Nanobody variants against a Comamonadaceae phenylacetic acid degradation protein

The surface this nanobody covers is made of several strands, the loop joining two of them, and the end of a helix with the loop that follows it. It belongs to a phenylacetic acid degradation protein from Comamonadaceae and is rich in arginine and glutamate. The binder is a 120-residue VHH, and both chains are numbered sequentially as shown, without an antibody numbering scheme.

Target sequence: MLDTPTPPGPGWKVRSLTGFIEHAGPLWARREDGGWAYGFAVAPQHLNPAGSAHGGALMTLMDHALSAIAWEACERSPCVTLQMDSHFVSPVRPGQFVEARAEVVERTGSLVFMRGELRTSESLVLTASALMKTLK

Starting nanobody: QVQLVESGGGVVQPGRSLRLSCAASGFTFRGKAMGWYRQAPGKQRELVASIGSGGSITNYADSVKGRFTISRDNSKNTMYLQMNSLKPEDTAVYYCATGKSAFRLNDYYWGQGTQVTVSS

This is the structural model for those sequences.
Amino acid sequence: MLDTPTPPGPGWKVRSLTGFIEHAGPLWARREDGGWAYGFAVAPQHLNPAGSAHGGALMTLMDHALSAIAWEACERSPCVTLQMDSHFVSPVRPGQFVEARAEVVERTGSLVFMRGELRTSESLVLTASALMKTLK
Amino acid sequence: QVQLVESGGGVVQPGRSLRLSCAASGFTFRGKAMGWYRQAPGKQRELVASIGSGGSITNYADSVKGRFTISRDNSKNTMYLQMNSLKPEDTAVYYCATGKSAFRLNDYYWGQGTQVTVSS
Repeated sequence: MLDTPTPPGPGWKVRSLTGFIEHAGPLWARREDGGWAYGFAVAPQHLNPAGSAHGGALMTLMDHALSAIAWEACERSPCVTLQMDSHFVSPVRPGQFVEARAEVVERTGSLVFMRGELRTSESLVLTASALMKTLK
Repeated sequence: QVQLVESGGGVVQPGRSLRLSCAASGFTFRGKAMGWYRQAPGKQRELVASIGSGGSITNYADSVKGRFTISRDNSKNTMYLQMNSLKPEDTAVYYCATGKSAFRLNDYYWGQGTQVTVSS
């Protein structure tokens, strides 16, 4: 089991960001034609006592992806999470790389309706729906 | 029913400019990244440029950097490709595209294409 898991492929780079993600990461990001994907290389600091990725760590990654995609879709206006509903589908083990992606479902006024997914190369890990609000 | 309709192609001399447009309907345009692809005879379709849903993130193929500019107007549901300093190797059918979802990579809706021919 690796302490510093390897990224899954080309284009993934660790991002230096301040705040909570600095402690919950390292956060990986990859530019894709549709924007950005994000990821965690699951390591010992992400685990629950049973040896699987902690649900809170997974939700942190998902929230980051939702927030970043909403931010871009809203012309970089600041956004906050109002609601995130998650379904945890499959566990994640140390050494796996979890990829996060999100998309806008609809936007009405200052509200942004979002969907997100976490996946490993082998399985769907988590699905999410979320409501984001632009700040102005 | 997603529709993507390209326009603005034509026959031009090397060094000239063209502006392509892609009119989109049948989906929430503001929420989707968009791209321009091209296919020359006998070649595989290749990415030319892409633009994020808010218009801030752009990518270009190395062969077109500095000559082509992608943009979008979310109020008009339209994406554009400004093609300057055109070269014979830019001759191709140009397609606009958008991913069917962010979760299904390499699965796109495609327009019918517009021909760009650069010849002297």

All structures and outcomes here are computed predictions, and none has been checked by experiment. Each design adds binder mutations to the working design, meaning the highest-ranked sequence up to that point.

The first design carries p.Gly54Leu in CDR2, where the glycine backbone hydrogen-bonds to target Glu72 at the helix end. It scores far below the starting nanobody and is set aside. The model cannot place this variant on the target with confidence, so there are no new contacts to read. Glycine takes little room and allows backbone angles that other residues resist, and either property may matter this close to the helix.

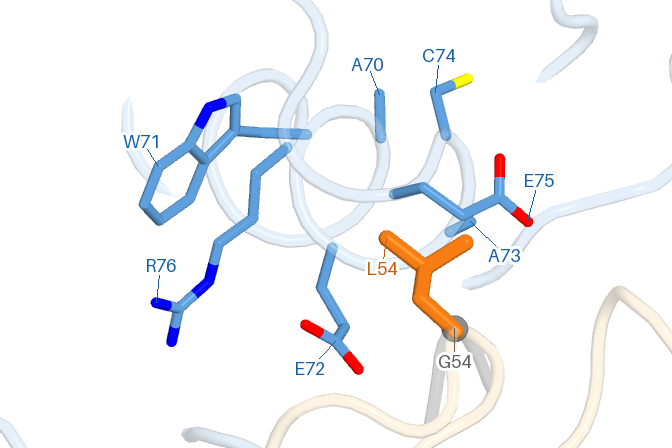
The p.Gly54Leu variant is laid onto the earlier pose beside target Ala70 to Arg76, with the old side chain gray, the new one orange and target residues blue. Throughout, dashed lines are the polar contacts of just the one model drawn; the text goes by what most predictions agree on, which may be fewer bonds.

The mutation p.Ile57Asp changes a CDR2 isoleucine that rests against target Arg31 and Glu72. This is a predicted gain, and it becomes the working design. Asp57 forms a salt bridge with target Arg31 and hydrogen-bonds to target Trp36, while staying against Glu72 and bonding to it through the backbone. Backbone hydrogen bonds are lost from binder Gly54 and Gly55 to Glu72, and from binder Thr58 to Arg31. A carboxylate suits both the arginine's charge and the tryptophan's ring NH, which probably outweighs those losses.

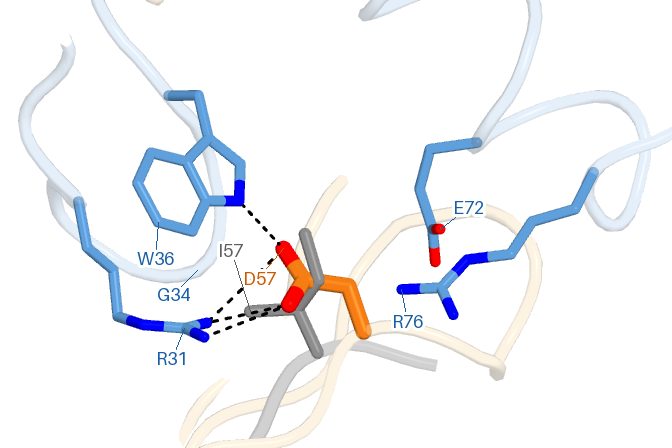
The p.Ile57Asp site is shown with target Arg31, Trp36 and Glu72.

Binder Ser53, which only grazes target Glu72 and Ala73, is replaced in p.Ser53Tyr. By the model, the variant is far less likely to bind, and the serine stays. No reliable binding arrangement emerges. One reading is that the gap between CDR2 and the helix is too narrow for an aromatic ring, since a light contact need not mean spare room.

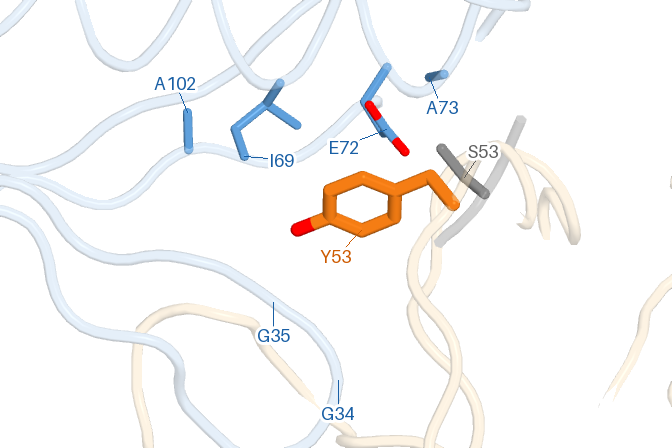
The p.Ser53Tyr site appears with target Gly34, Ile69, Glu72 and Ala73.

In p.Ser56Tyr, the outgoing CDR2 serine touches target Arg76 and makes a backbone hydrogen bond to target Glu72. The design ranks far higher, so Tyr56 joins Asp57 in the working design. The tyrosine keeps the backbone bond and lies against both Glu75 and Arg76 of the target loop. Binder Gly54 and Gly55 regain their bonds to Glu72, and binder Ser53 now bonds to the backbone of target Ala73. The broad ring plausibly covers the long side chains of that loop and steadies CDR2 around the helix end.

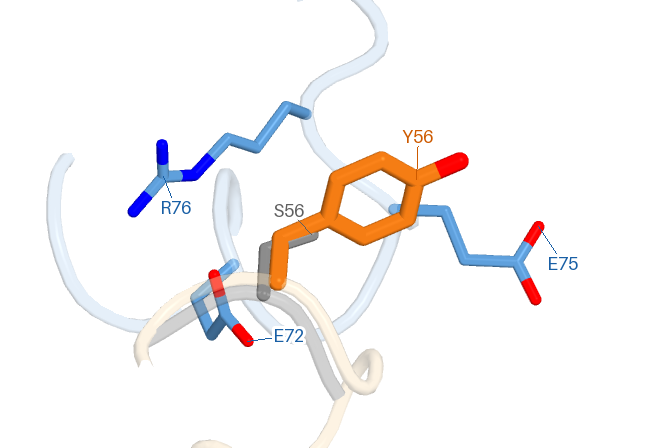
Target Glu72, Glu75 and Arg76 are drawn around p.Ser56Tyr.

The design p.Tyr56Phe/p.Tyr108Leu removes the hydroxyl from that ring and replaces a CDR3 tyrosine that touches and hydrogen-bonds to target Asp33. The predicted loss is large, and neither mutation is kept. Phe56 retains the contacts with target Glu72, Glu75 and Arg76, whereas Leu108 has no lasting contact with the target. This points toward the lost hold on Asp33, though a role for the Tyr56 hydroxyl cannot be excluded when both change together.

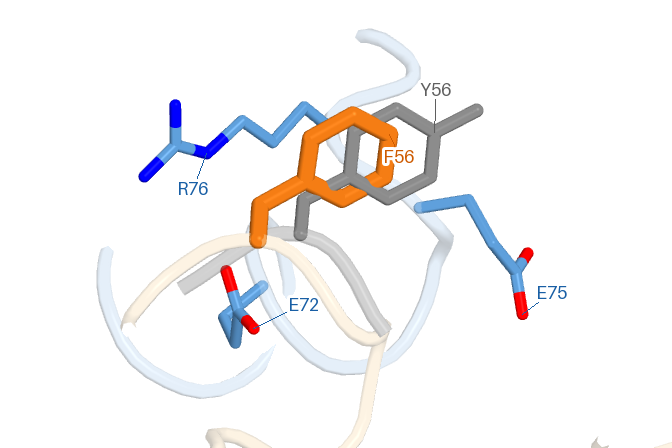
The p.Tyr56Phe mutation is shown beside target Glu72, Glu75 and Arg76.

With p.Asp57Thr, a neutral polar residue replaces the aspartate that engages target Arg31, Trp36 and Glu72. It scores far below the working design, which keeps Asp57. The threonine hydrogen-bonds to Glu72 through both backbone and side chain, and binder Thr58 recovers its backbone bond to Arg31, but the salt bridge and the Trp36 bond are gone. Since isoleucine and threonine both trail aspartate, the position seems to need the carboxylate more than polarity alone.

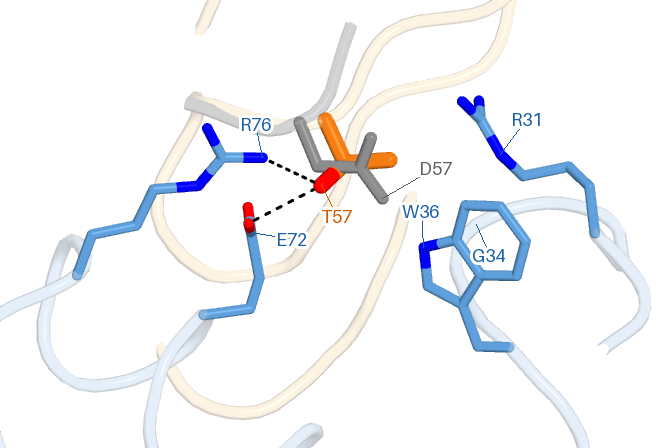
Target Arg31, Trp36 and Glu72 accompany p.Asp57Thr.

The mutation p.Tyr56Arg puts a flexible, positive side chain in place of the ring lying on target Glu75 and Arg76. It is expected to hurt, and Tyr56 remains. The arginine touches the same residues and keeps the backbone bond to target Glu72, but it forms no salt bridge with Glu75, and binder Gly54 and Gly55 lose backbone bonds to Glu72. A mobile chain may brace CDR2 less well than a ring, and its charge may sit poorly beside Arg76.

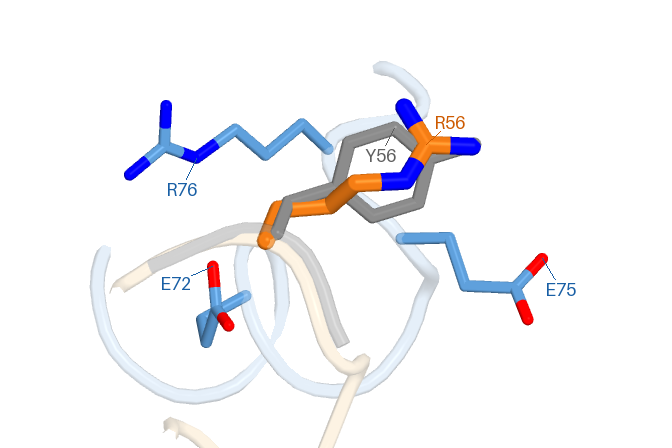
The p.Tyr56Arg site is drawn with target Glu72, Glu75 and Arg76.

In p.Gly31Ile/p.Tyr56Gly, a CDR1 glycine that just brushes target Val104 gains a side chain, while the ring over target Glu75 and Arg76 is removed. The pair ranks lower and is not carried forward. Ile31 settles against target Val104, Val105 and Arg107, and Gly56 keeps only its backbone bond to target Glu72. Nearby, binder Ser50 reaches target Asp33 and Gly34, binder Ser53 trades target Ala73 for Glu72, and binder Gly54 loses its bond to the Glu72 backbone. Losing the ring is the likelier cause, as serine and arginine also trail tyrosine here, but this design does not separate the mutations.

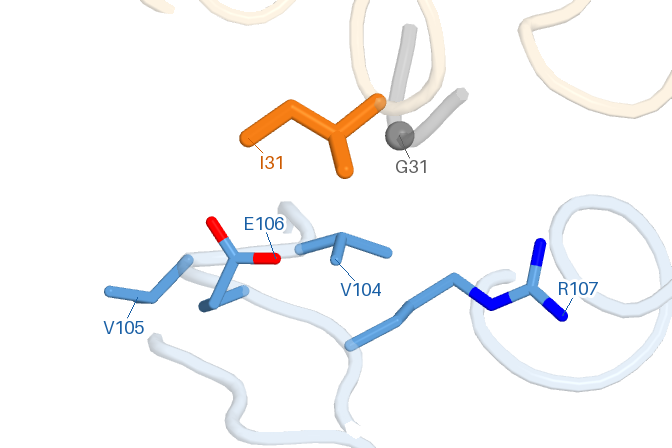
The p.Gly31Ile mutation is shown with target Val104 to Arg107.

Both mutations in p.Ser101Arg/p.Phe103Glu fall in CDR3. Binder Ser101 scarcely meets target Glu103, while binder Phe103 lies across two target strands, at Arg101, Ala102 and Glu103 and at Arg115, Gly116 and Glu117. The result is a large predicted loss, leaving the working design unchanged. The model finds no dependable placement for the variant. Burying a carboxylate where the ring lay, near target glutamates, would plausibly be costly, although the added arginine may contribute too.

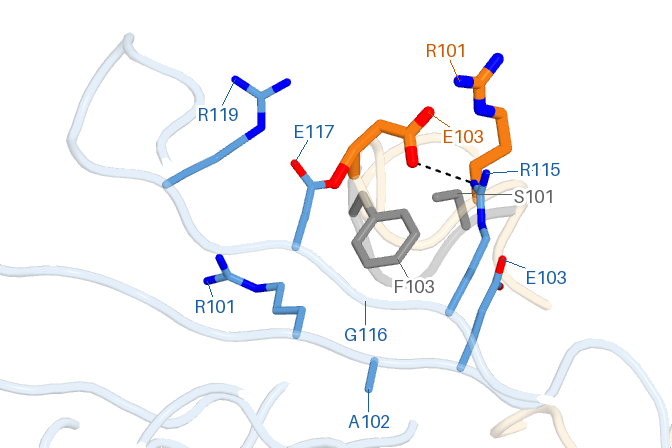
The p.Ser101Arg/p.Phe103Glu sites appear with target Arg101 to Glu103 and Arg115 to Glu117.

The design p.Gly54Phe/p.Asn59Arg alters the CDR2 glycine whose backbone bonds to target Glu72 and an asparagine that leans on target Arg31. It ranks far lower and is dropped. The nanobody now sits differently, with Phe54 against target Val105 and Arg115. Arg59 forms a salt bridge with Glu72, touches target Gly34 and Gly35, and bonds to the Gly34 backbone. Together with the leucine result, this suggests that bulk at position 54 disrupts the original fit, though Arg59 could also drive the shift.

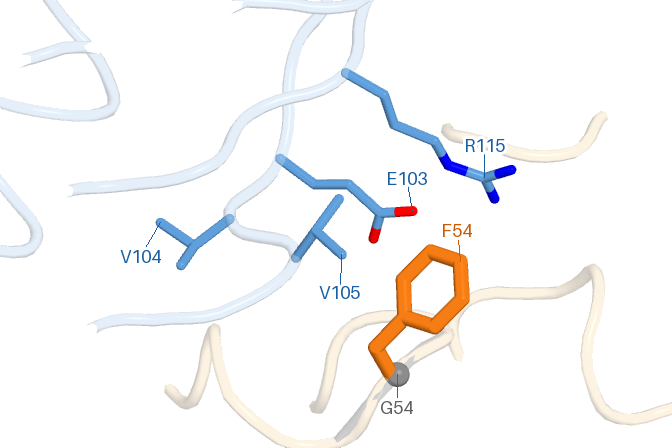
The p.Gly54Phe site is shown with target Glu103, Val104, Val105 and Arg115, with the old binder laid onto the new pose.

Another CDR2 glycine, in faint contact with target Gly34 and Glu72, changes in p.Gly52Leu. The design scores about level with the working design, which retains Gly52. Leu52 fits against target Arg31, Gly35 and Glu72, and binder Ser50 gains a hydrogen bond to Arg31. In exchange, binder Asp57, Asn59 and Tyr108 lose their close packing with target Glu72, Arg31 and Asp33, respectively. The added and displaced contacts appear to cancel.

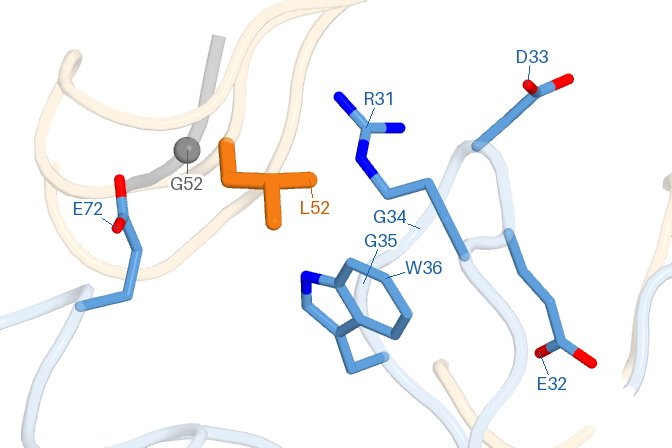
Target Arg31 to Trp36 and Glu72 are drawn around p.Gly52Leu.

The design p.Gly31Ile/p.Gly99Arg changes the CDR1 glycine near target Val104 and a CDR3 glycine with no stable target contact. By the model it is more likely to bind, and both mutations enter the working design. Ile31 rests on target Val104 and Val105, and Arg99 forms a salt bridge with target Glu32. Binder Tyr37 takes over packing against target Asp33 from binder Tyr108, and binder Ser53 loses its hold on target Ala73. Added hydrophobic contact and a matched charge are both plausible benefits, but neither mutation is tested alone, so the credit belongs to the pair.

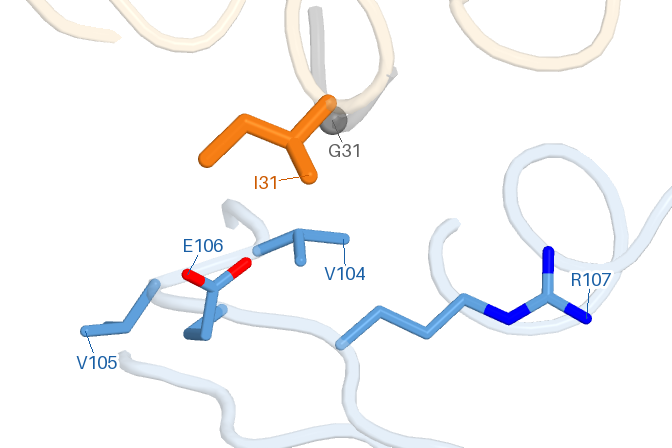
Target Val104, Val105, Glu106 and Arg107 are shown beside p.Gly31Ile.

On this background p.Ser53Tyr is tried again, with the serine once more at the edge of contact with target Glu72 and Ala73. It is expected to hurt greatly and is not kept. The ring presses against target Ile69, Glu72 and Ala73, while binder Gly54 and Gly55 lose their backbone bonds to Glu72 and binder Asp57 comes near that residue's negative charge. Binder Arg99 gains a bond to the backbone of target Glu32. The tyrosine seems to pry CDR2 out of position, which would fit its large loss on both backgrounds.

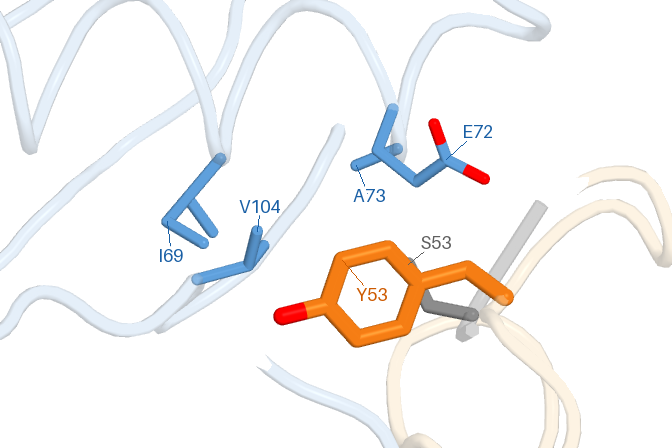
The p.Ser53Tyr site is drawn with target Ile69, Glu72, Ala73 and Val104.

In CDR1, p.Arg30Ser removes a binder arginine that forms a salt bridge with target Glu106 and bonds to the backbone of target Arg107. The ranking is essentially unchanged, and the arginine stays. Ser30 makes no persistent contact, and the contacts do not explain why so little changes. A salt bridge exposed to water may simply be worth little.

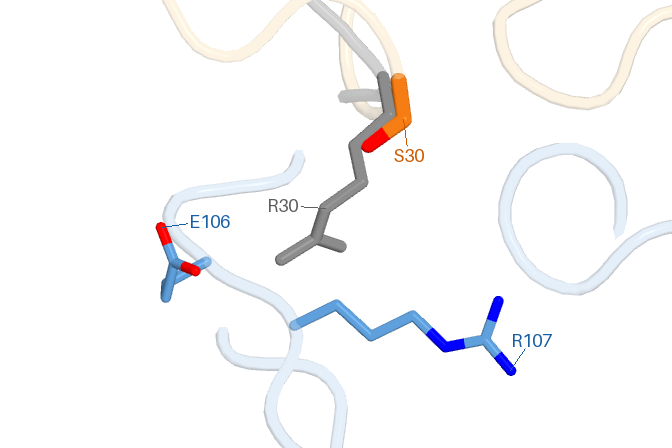
Target Glu106 and Arg107 appear beside p.Arg30Ser.

The mutation p.Phe103Leu replaces the CDR3 ring spanning target Arg101 to Glu103 and Arg115 to Glu117. There is no clear predicted gain or loss, so Phe103 is retained. Leucine covers the same residues. Binder Ser101 gains a hydrogen bond to target Glu103, and binder Arg104 a salt bridge with target Glu117. Against that, binder Arg99 approaches the like charge of target Arg101, and binder Ile31 and Ala102 lose packing with target Val105 and Glu103, respectively. Hydrophobic bulk apparently serves here without an aromatic ring.

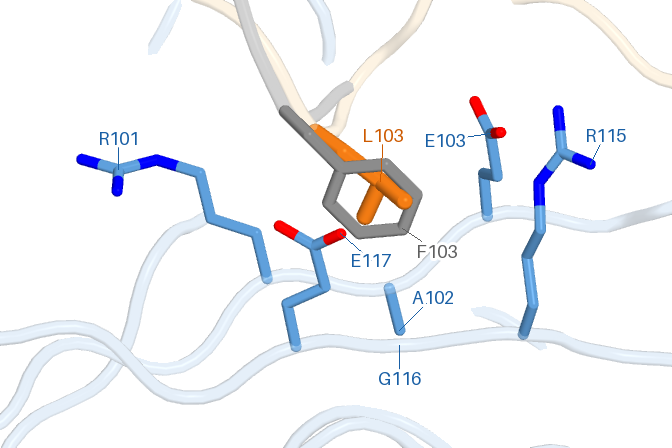
The p.Phe103Leu site is shown with target Arg101 to Glu103 and Arg115 to Glu117.

The best design overall is p.Gly31Ile/p.Ser56Tyr/p.Ile57Asp/p.Gly99Arg. It ranks far above the starting nanobody, and its interface is predicted with confidence.

Final nanobody: QVQLVESGGGVVQPGRSLRLSCAASGFTFRIKAMGWYRQAPGKQRELVASIGSGGYDTNYADSVKGRFTISRDNSKNTMYLQMNSLKPEDTAVYYCATRKSAFRLNDYYWGQGTQVTVSS

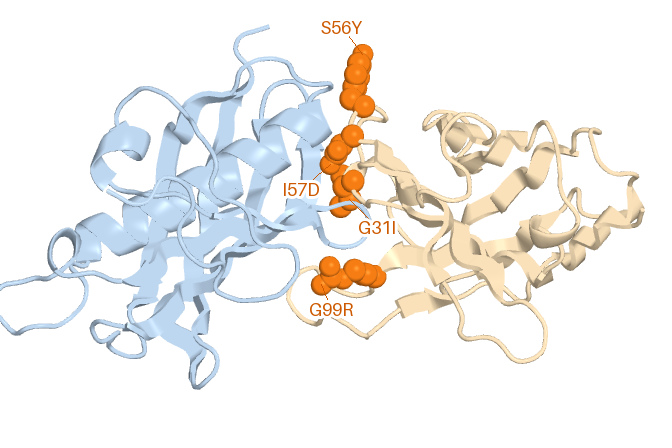
The whole final complex is shown with the target pale blue, the binder pale orange and the side chains that differ from the start as orange spheres.

For this target, the predictions favor a compact CDR2 whose backbone gathers around target Glu72, with a small residue at binder position 53 and glycine at 54. They prefer tyrosine at 56 to cover target Glu75 and Arg76, and aspartate at 57 to meet target Arg31 and Trp36. In CDR3 they favor a hydrophobic side chain at 103, either phenylalanine or leucine, and probably a hydrogen-bonding tyrosine at 108 for target Asp33. Binder Ile31 on the target valines and Arg99 opposite target Glu32 are favored as a pair, while binder positions 30 and 52 tolerate the substitutions tried. The changes to avoid, by the model, are bulk at binder 53 or 54, loss of the tyrosine at 56 or the carboxylate at 57, and the combination of arginine at 101 with glutamate at 103.